A nanobody against a response regulatory domain

The nanobody in this tutorial covers a surface of helices, loops and short pieces of strand on a response regulatory domain-containing protein from Actinomycetota. Acidic side chains lie there among alanines, prolines and stretches of exposed backbone.

The target sequence is MATILLAGVDVFFRGKLEGLLPGHHLITADNIDPPDLVICDVSRIEPEEVADAYPDVPILGFTNHTDTAGLRRAHTAGFDQVIAKSAIDDRAKELVDQLLASVD

The starting nanobody is QVQLVESGGGMVQPGGSLRLSCAASGFIFSEATMSWVRRAPGKGPEWVSTIRRSEKYKNYADSVKGRFTISRDNAKNTLYLQMNSLKPEDTALYYCAAYDRYVGQHHWGQGTQVTVSS

Structure prediction before any mutation:
Amino acid sequence: MATILLAGVDVFFRGKLEGLLPGHHLITADNIDPPDLVICDVSRIEPEEVADAYPDVPILGFTNHTDTAGLRRAHTAGFDQVIAKSAIDDRAKELVDQLLASVD
Amino acid sequence: QVQLVESGGGMVQPGGSLRLSCAASGFIFSEATMSWVRRAPGKGPEWVSTIRRSEKYKNYADSVKGRFTISRDNAKNTLYLQMNSLKPEDTALYYCAAYDRYVGQHHWGQGTQVTVSS
């Protein structure tokens, strides 16, 4: 069980992620302790803000598939994975599992 | 003065290998997120790979996954890209990029040319 911070994630995608990630604790507000992973909507938050706040935490970003500049910007800021919003149903659980396994 | 200087590019046949290097100065290299970005002829920039300060956080574009390996040597302030099984599609100008969180700025090198000709 991991604590996952949702950064800039709207209510629709929050509900989707809660259904896909039932074994984890999803939070939307900062904690005293850092989260184990951050999921970020790159279309709603500057990726540099998230990367600056969580330099040692894996970060999964998502955005629109047409946002090629945003995908590149998020990766170069330090996001570990960035996917299209349309890929969330198929790939989110797998990527979260992979990122959490790489922490140690 | 921030500097990123790429080297190791060249001409190679398909299936060959090259190792790119990026020598960095003027910022705290060990704290920076380092990336390779490439620009093919007539194309916009394409992200290739990123390595974070801890080095265990590495990631690759799907098009290069399994063939390219990013690494860093913090003692030498140098970023590397090992490129194996090169394809004509890998022909591009390869840029070293750094995200320096302490100044909130991205820094870019001038690029090194990789040409894979069949």

All structures and outcomes described here come from computation, and none has been checked in the laboratory. Residues are numbered sequentially along each chain, without an antibody numbering scheme.

At the start, the binder's CDR1 lies against target residues T76 to G78, CDR2 faces the loops around P55 and D80, and CDR3 meets the helix bearing E48 and D52. Each mutant is made from, and compared with, the best design so far, called the template.

What does R53Y do in CDR2? The mutant ranks about the same, and the template stays. The binder's arginine rests against target P55 and forms a salt bridge with D56. Tyrosine also rests on P55 and hydrogen bonds to its backbone and to D56, while binder R101 loses a backbone bond to target D52. The gains and losses appear to balance.

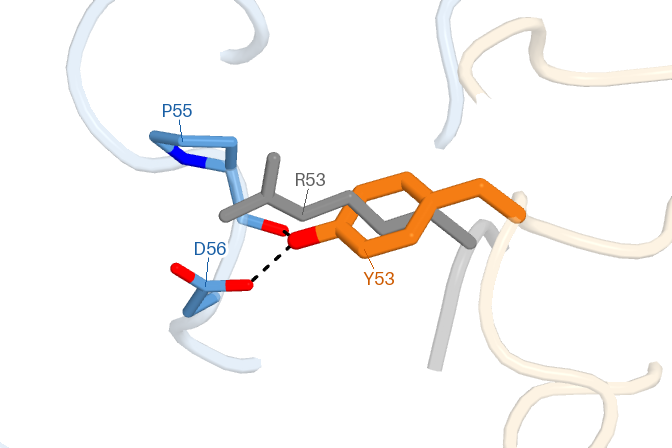
R53Y beside target P55 and D56, with the old side chain in gray, the new one in orange and target residues in blue. Here and below, any dashes link polar atoms that lie close in one sampled model; the text goes by what most predictions agree on, which may be fewer bonds.

How does R101H fare in CDR3? The modelled interface improves, and this mutant becomes the template. Arginine touches target P55 and bonds to the backbone of D52, whereas histidine sits against A51 and bonds to the D52 side chain. A compact polar ring may suit the face of this helix better than a long, flexible chain.

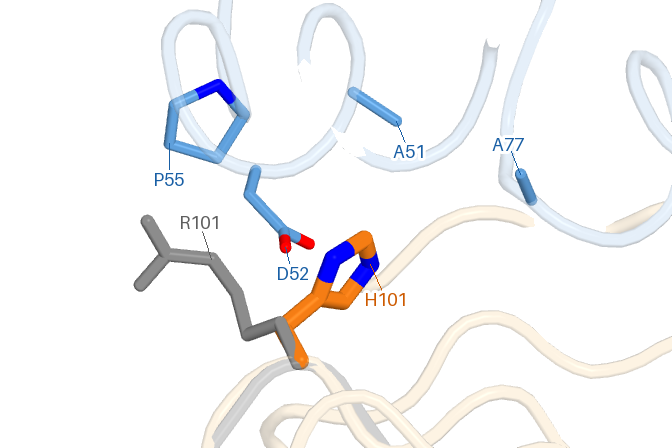
R101H with target A51, D52, P55 and A77.

What happens when T33Y puts an aromatic ring in CDR1? Predicted binding is far weaker, so threonine stays. It normally fits against target A77 and G78, where a helix gives way to a loop. With tyrosine, the nanobody cannot be placed reliably on the target. Crowding is a plausible cause, though there are no dependable contacts to confirm it.

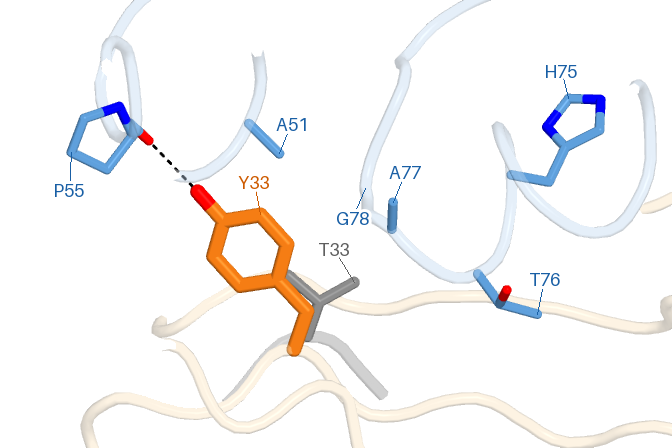
T33Y with target A51, P55 and H75 to G78.

And T33N, at the same position? It ranks worse and is set aside. Asparagine keeps the contacts with target A77 and G78 and adds a hydrogen bond to the A77 backbone, so the contacts alone do not explain the result. Perhaps that bond fails to repay the cost of taking an amide out of water.

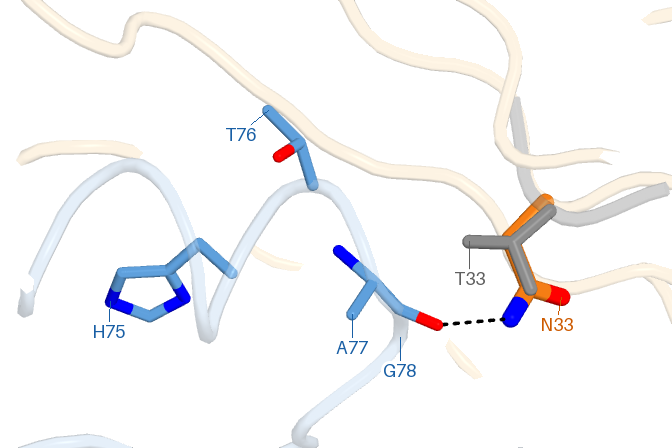
T33N with target H75, T76, A77 and G78.

What follows from R52W in CDR2? The mutation is predicted to destabilize the complex greatly, and it is dropped. Binder R52 hydrogen bonds to the backbone of target Y54, P55, V57 and G78 and forms a salt bridge with D80, linking both loops. Tryptophan has neither the charge nor the spread of hydrogen bond donors for this role, which probably explains why no trustworthy binding arrangement emerges.

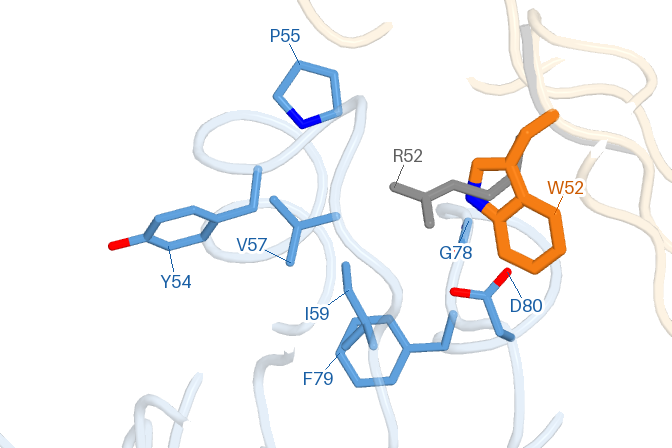
R52W laid onto the template's pose, with target Y54, P55, V57, G78 and D80.

Suppose S35D in CDR1 is combined with N59F in CDR2? This mutant ranks far worse and is not kept. In the template, binder S35 touches target T76, while binder N59 bonds to Q81 and the backbone of D80. The mutant's position on the target is uncertain. A buried charge at 35 or the loss of polar bonds at 59 could be responsible, but the pair does not tell us which.

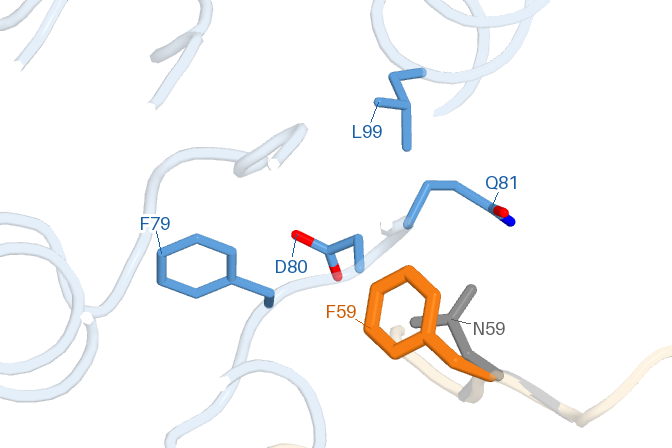
N59F laid onto the template's pose, with target F79, D80, Q81 and L99.

What does Y57L change in CDR2? Predicted binding is stronger, and leucine enters the template. Although tyrosine bonds to the backbone of target D56 in the starting model, in the template carrying H101 it only grazes its neighbours. Leucine settles against target P58, D80 and V103, and binder H106 gains contact with A77. The branched aliphatic chain seems a closer match to the proline and valine than the flat ring.

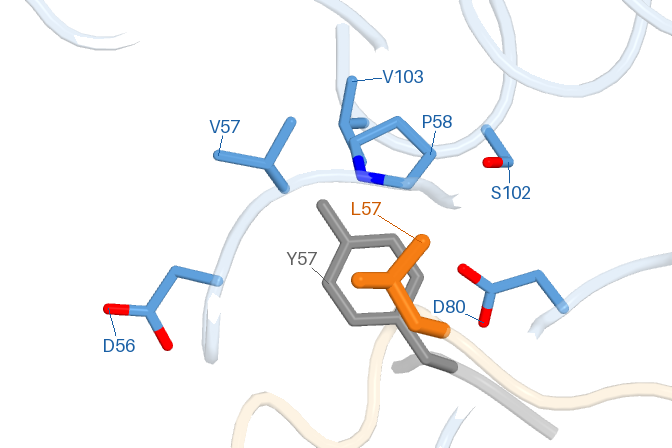
Y57L with target D56, P58, D80, S102 and V103.

How does T33N behave with binder L57 in place? The modelled interface deteriorates sharply, and T33 remains. Asparagine again bonds to the backbone of target A77, but now fits snugly only against G78. Binder H101 loses its contacts with A51 and D52, and framework W47 loses target R72. The mutation may therefore shift the seating of the whole nanobody.

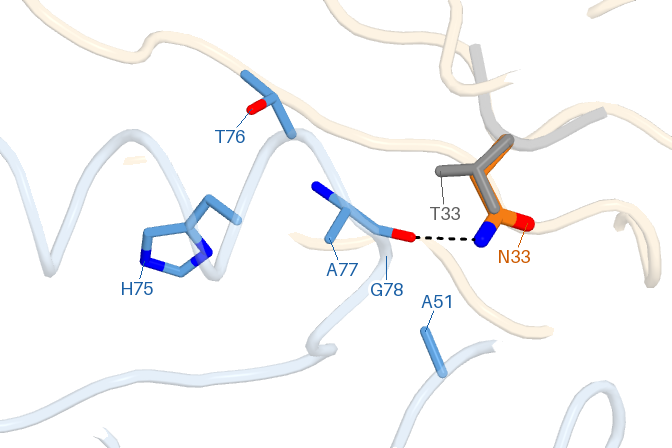
T33N with target A51 and H75 to G78.

What about T33V, which replaces the hydroxyl with a methyl group? It ranks worse, leaving the template unchanged. Valine touches target A77 and G78 just as threonine does, yet binder H101 again parts from A51 and D52. Taken together, the substitutions suggest that position 33 benefits from both threonine's compact shape and its hydroxyl.

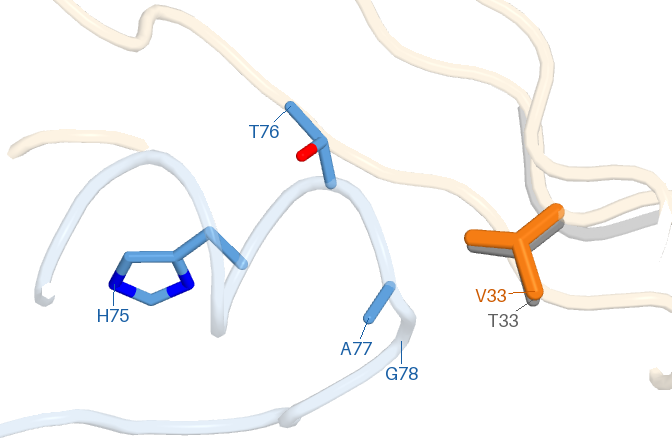
T33V with target H75, T76, A77 and G78.

What is the effect of N59R, next to target D80? Predicted binding is weaker, so asparagine is retained. Arginine makes a salt bridge with D80 and a hydrogen bond to target S102, but gives up the bonds to Q81 and the D80 backbone. Binder L57 trades target V103 for D56, and binder T33 loses G78. The new charge pair apparently does not make up for these disturbances.

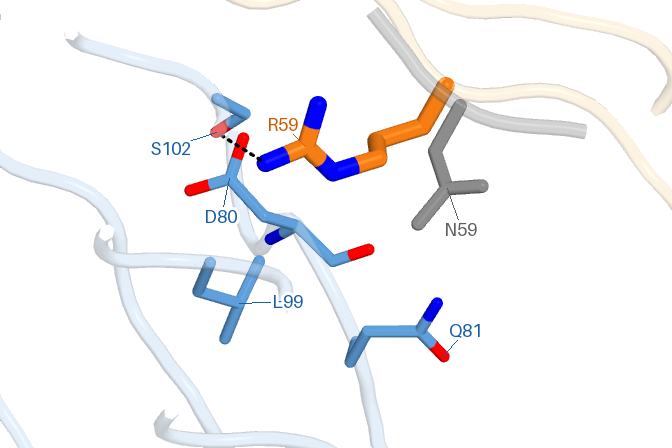
N59R with target D80, Q81, L99 and S102.

How do S54N in CDR2 and Y99R in CDR3 act together? They are predicted to stabilize the complex, and both join the template. Binder residue 54 stays peripheral, brushing target D56 as serine and V103 as asparagine. At 99, arginine keeps tyrosine's contacts with target E48 and A77 and replaces the hydrogen bond to D52 with a salt bridge. Binder H106 leaves T76 and A77 to lean on E48, and binder T33 also loses A77. Positive charge against the acidic helix is a likely contributor, although neither mutation is tested alone.

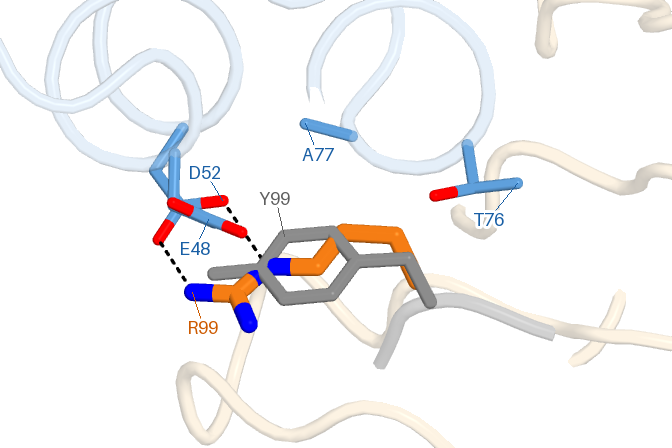
Y99R with target E48, D52, T76 and A77.

What comes of pairing T50S with L57R in CDR2? The mutant ranks far worse, and neither mutation is kept. Serine preserves threonine's bond to the backbone of target H75. Arginine keeps P58, pairs with D80 and bonds to S102, but lacks leucine's contact with V103. Framework V37 and P45 both lose interactions with target R72. Lost nonpolar contact may outweigh the added polar bonds, but the effect cannot be assigned to either mutation.

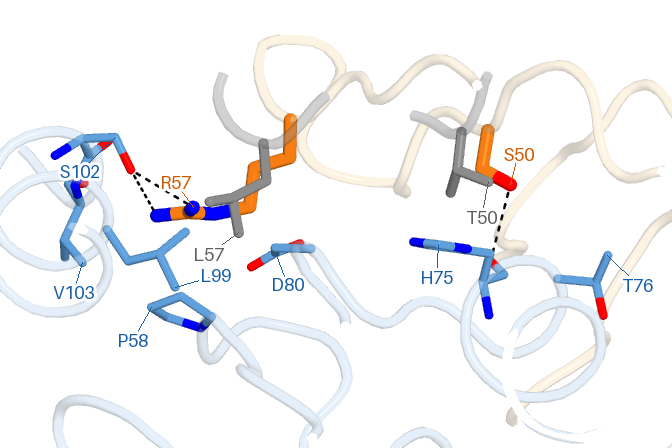
L57R and T50S with target P58, H75, D80, S102 and V103.

What does T50L do by itself? Predicted binding is much weaker, and threonine stays. Leucine lies against target H75, but its side chain cannot form the hydrogen bond to that residue's backbone. Binder S35, V37 and H106 also lose their close fit with target T76, R72 and E48, respectively, as though the larger side chain were prying the surfaces apart.

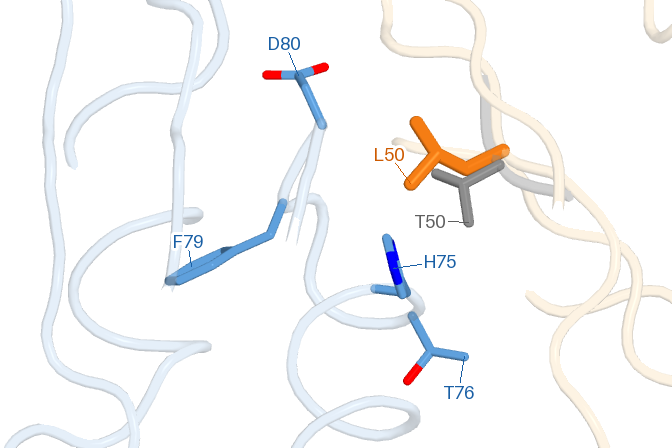
T50L with target H75, T76, F79 and D80.

And if the mutation is T50R? The modelled interface deteriorates severely, so the template stands. Arginine reaches along target H75 and G78, bonds to the backbone of F79 and D80, and forms a salt bridge with D80. Even so, as with leucine, the H75 backbone bond is gone and binder V37 leaves target R72. A short side chain making that particular bond seems worth more than a long one making others.

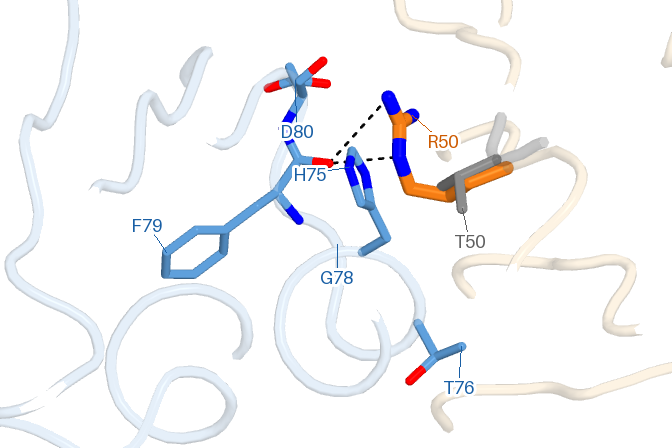
T50R with target H75, T76, G78, F79 and D80.

What happens when G104Y adds a side chain to CDR3? Predicted binding is essentially unchanged, and glycine is retained. Glycine scarcely reaches target D52, while tyrosine rests against it. Any benefit may be offset by the loss of contact between binder V37 and target R72.

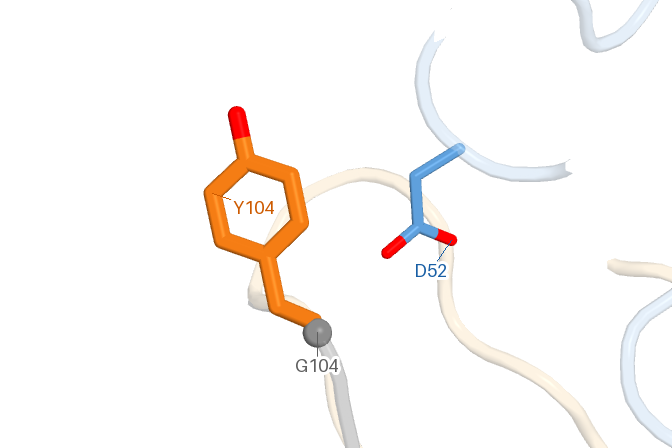
G104Y beside target D52.

How does the present template respond to L57Y? The mutation is predicted to destabilize the complex greatly, so leucine stays. Tyrosine only skims target P58, D80 and V103, where leucine fits closely. Binder T33 regains target A77, but binder V37 loses R72. The preference for leucine over tyrosine thus holds in this background too, probably for the same reason of shape.

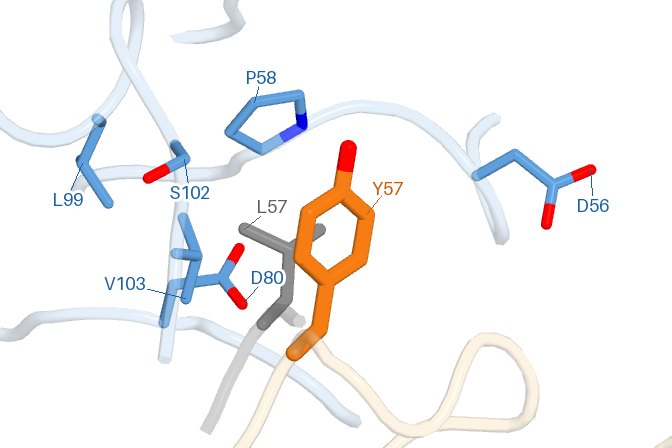
L57Y with target D56, P58, D80, S102 and V103.

What if R99Y and H101R return CDR3 to its starting sequence? The mutant ranks worse and is not adopted. At binder position 99, the salt bridge to target D52 becomes a hydrogen bond. At 101, contact moves from A51 and the D52 side chain to P55 and the D52 backbone. Binder H106 shifts back toward target T76 and A77. Since binder N54 is present in both designs, the comparison supports R99 and H101 as a pair, plausibly because both engage the D52 carboxylate.

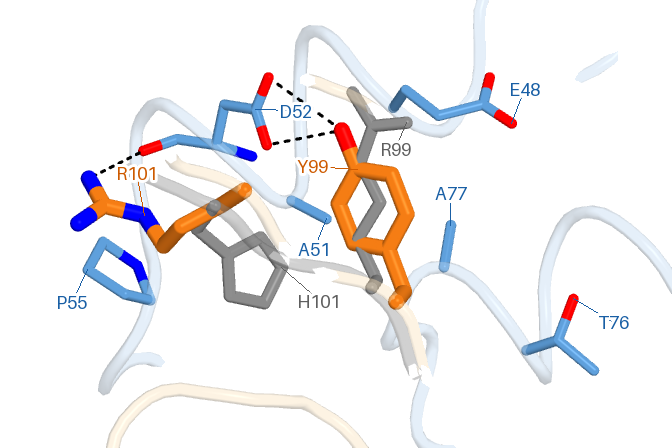
R99Y and H101R with target E48, A51, D52, P55, T76 and A77.

What difference does G104H make? The mutant ranks about level with the template, which keeps its glycine. Histidine turns a glancing approach to target D52 into close contact and a hydrogen bond, while binder V37 again loses target R72. With binder R99 and H101 already engaging D52, another partner may have little to add.

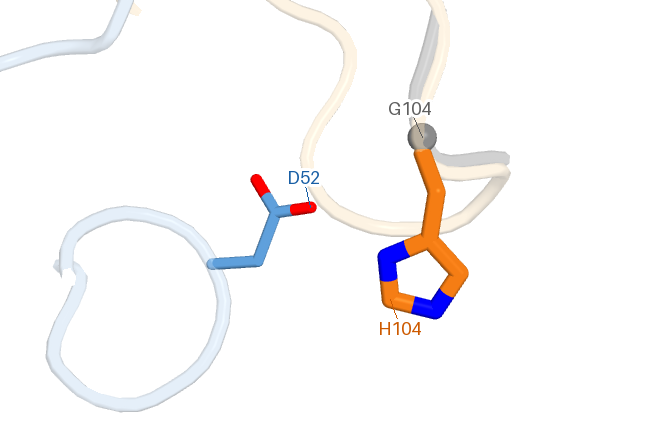
G104H beside target D52.

The best design carries S54N, Y57L, Y99R and R101H. It ranks far better than the start, and its interface is predicted with confidence.

Its sequence is QVQLVESGGGMVQPGGSLRLSCAASGFIFSEATMSWVRRAPGKGPEWVSTIRRNEKLKNYADSVKGRFTISRDNAKNTLYLQMNSLKPEDTALYYCAARDHYVGQHHWGQGTQVTVSS

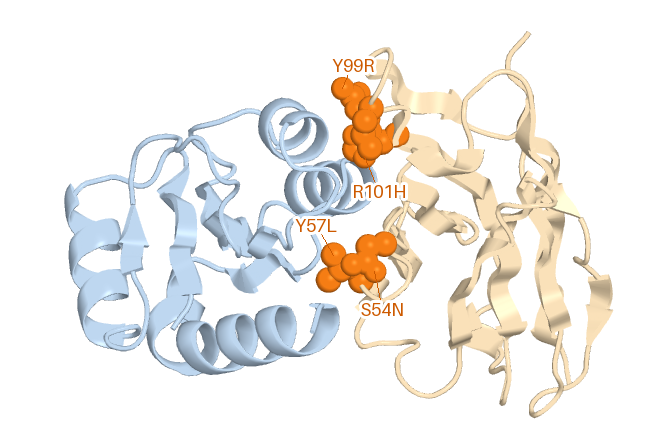
The whole final complex, with the target in pale blue, the binder in pale orange and the side chains that differ from the start as orange spheres.

Against this target, the predictions favor positive charge in specific places. Binder R52 ties together the backbone of the target's loops and pairs with D80, while R99 and H101 meet D52 on the acidic helix. Binder position 57 is best served by leucine against target P58 and V103. Positions 33 and 50 favor threonine, the former fitting against target G78 and the latter bonding to the H75 backbone, and position 59 favors asparagine at the D80 backbone. Binder H106 at target E48, and framework V37, P45 and W47 around target R72, extend the interface.

The models tolerate tyrosine at binder position 53, and tyrosine or histidine at 104, without a clear gain. They disfavor bulky side chains at 33 and 50, the aromatic rings tried at 52 and 57, and extra arginines reaching for target D80. A new salt bridge or hydrogen bond is not predicted to help when it displaces the backbone bonds and close fit already there.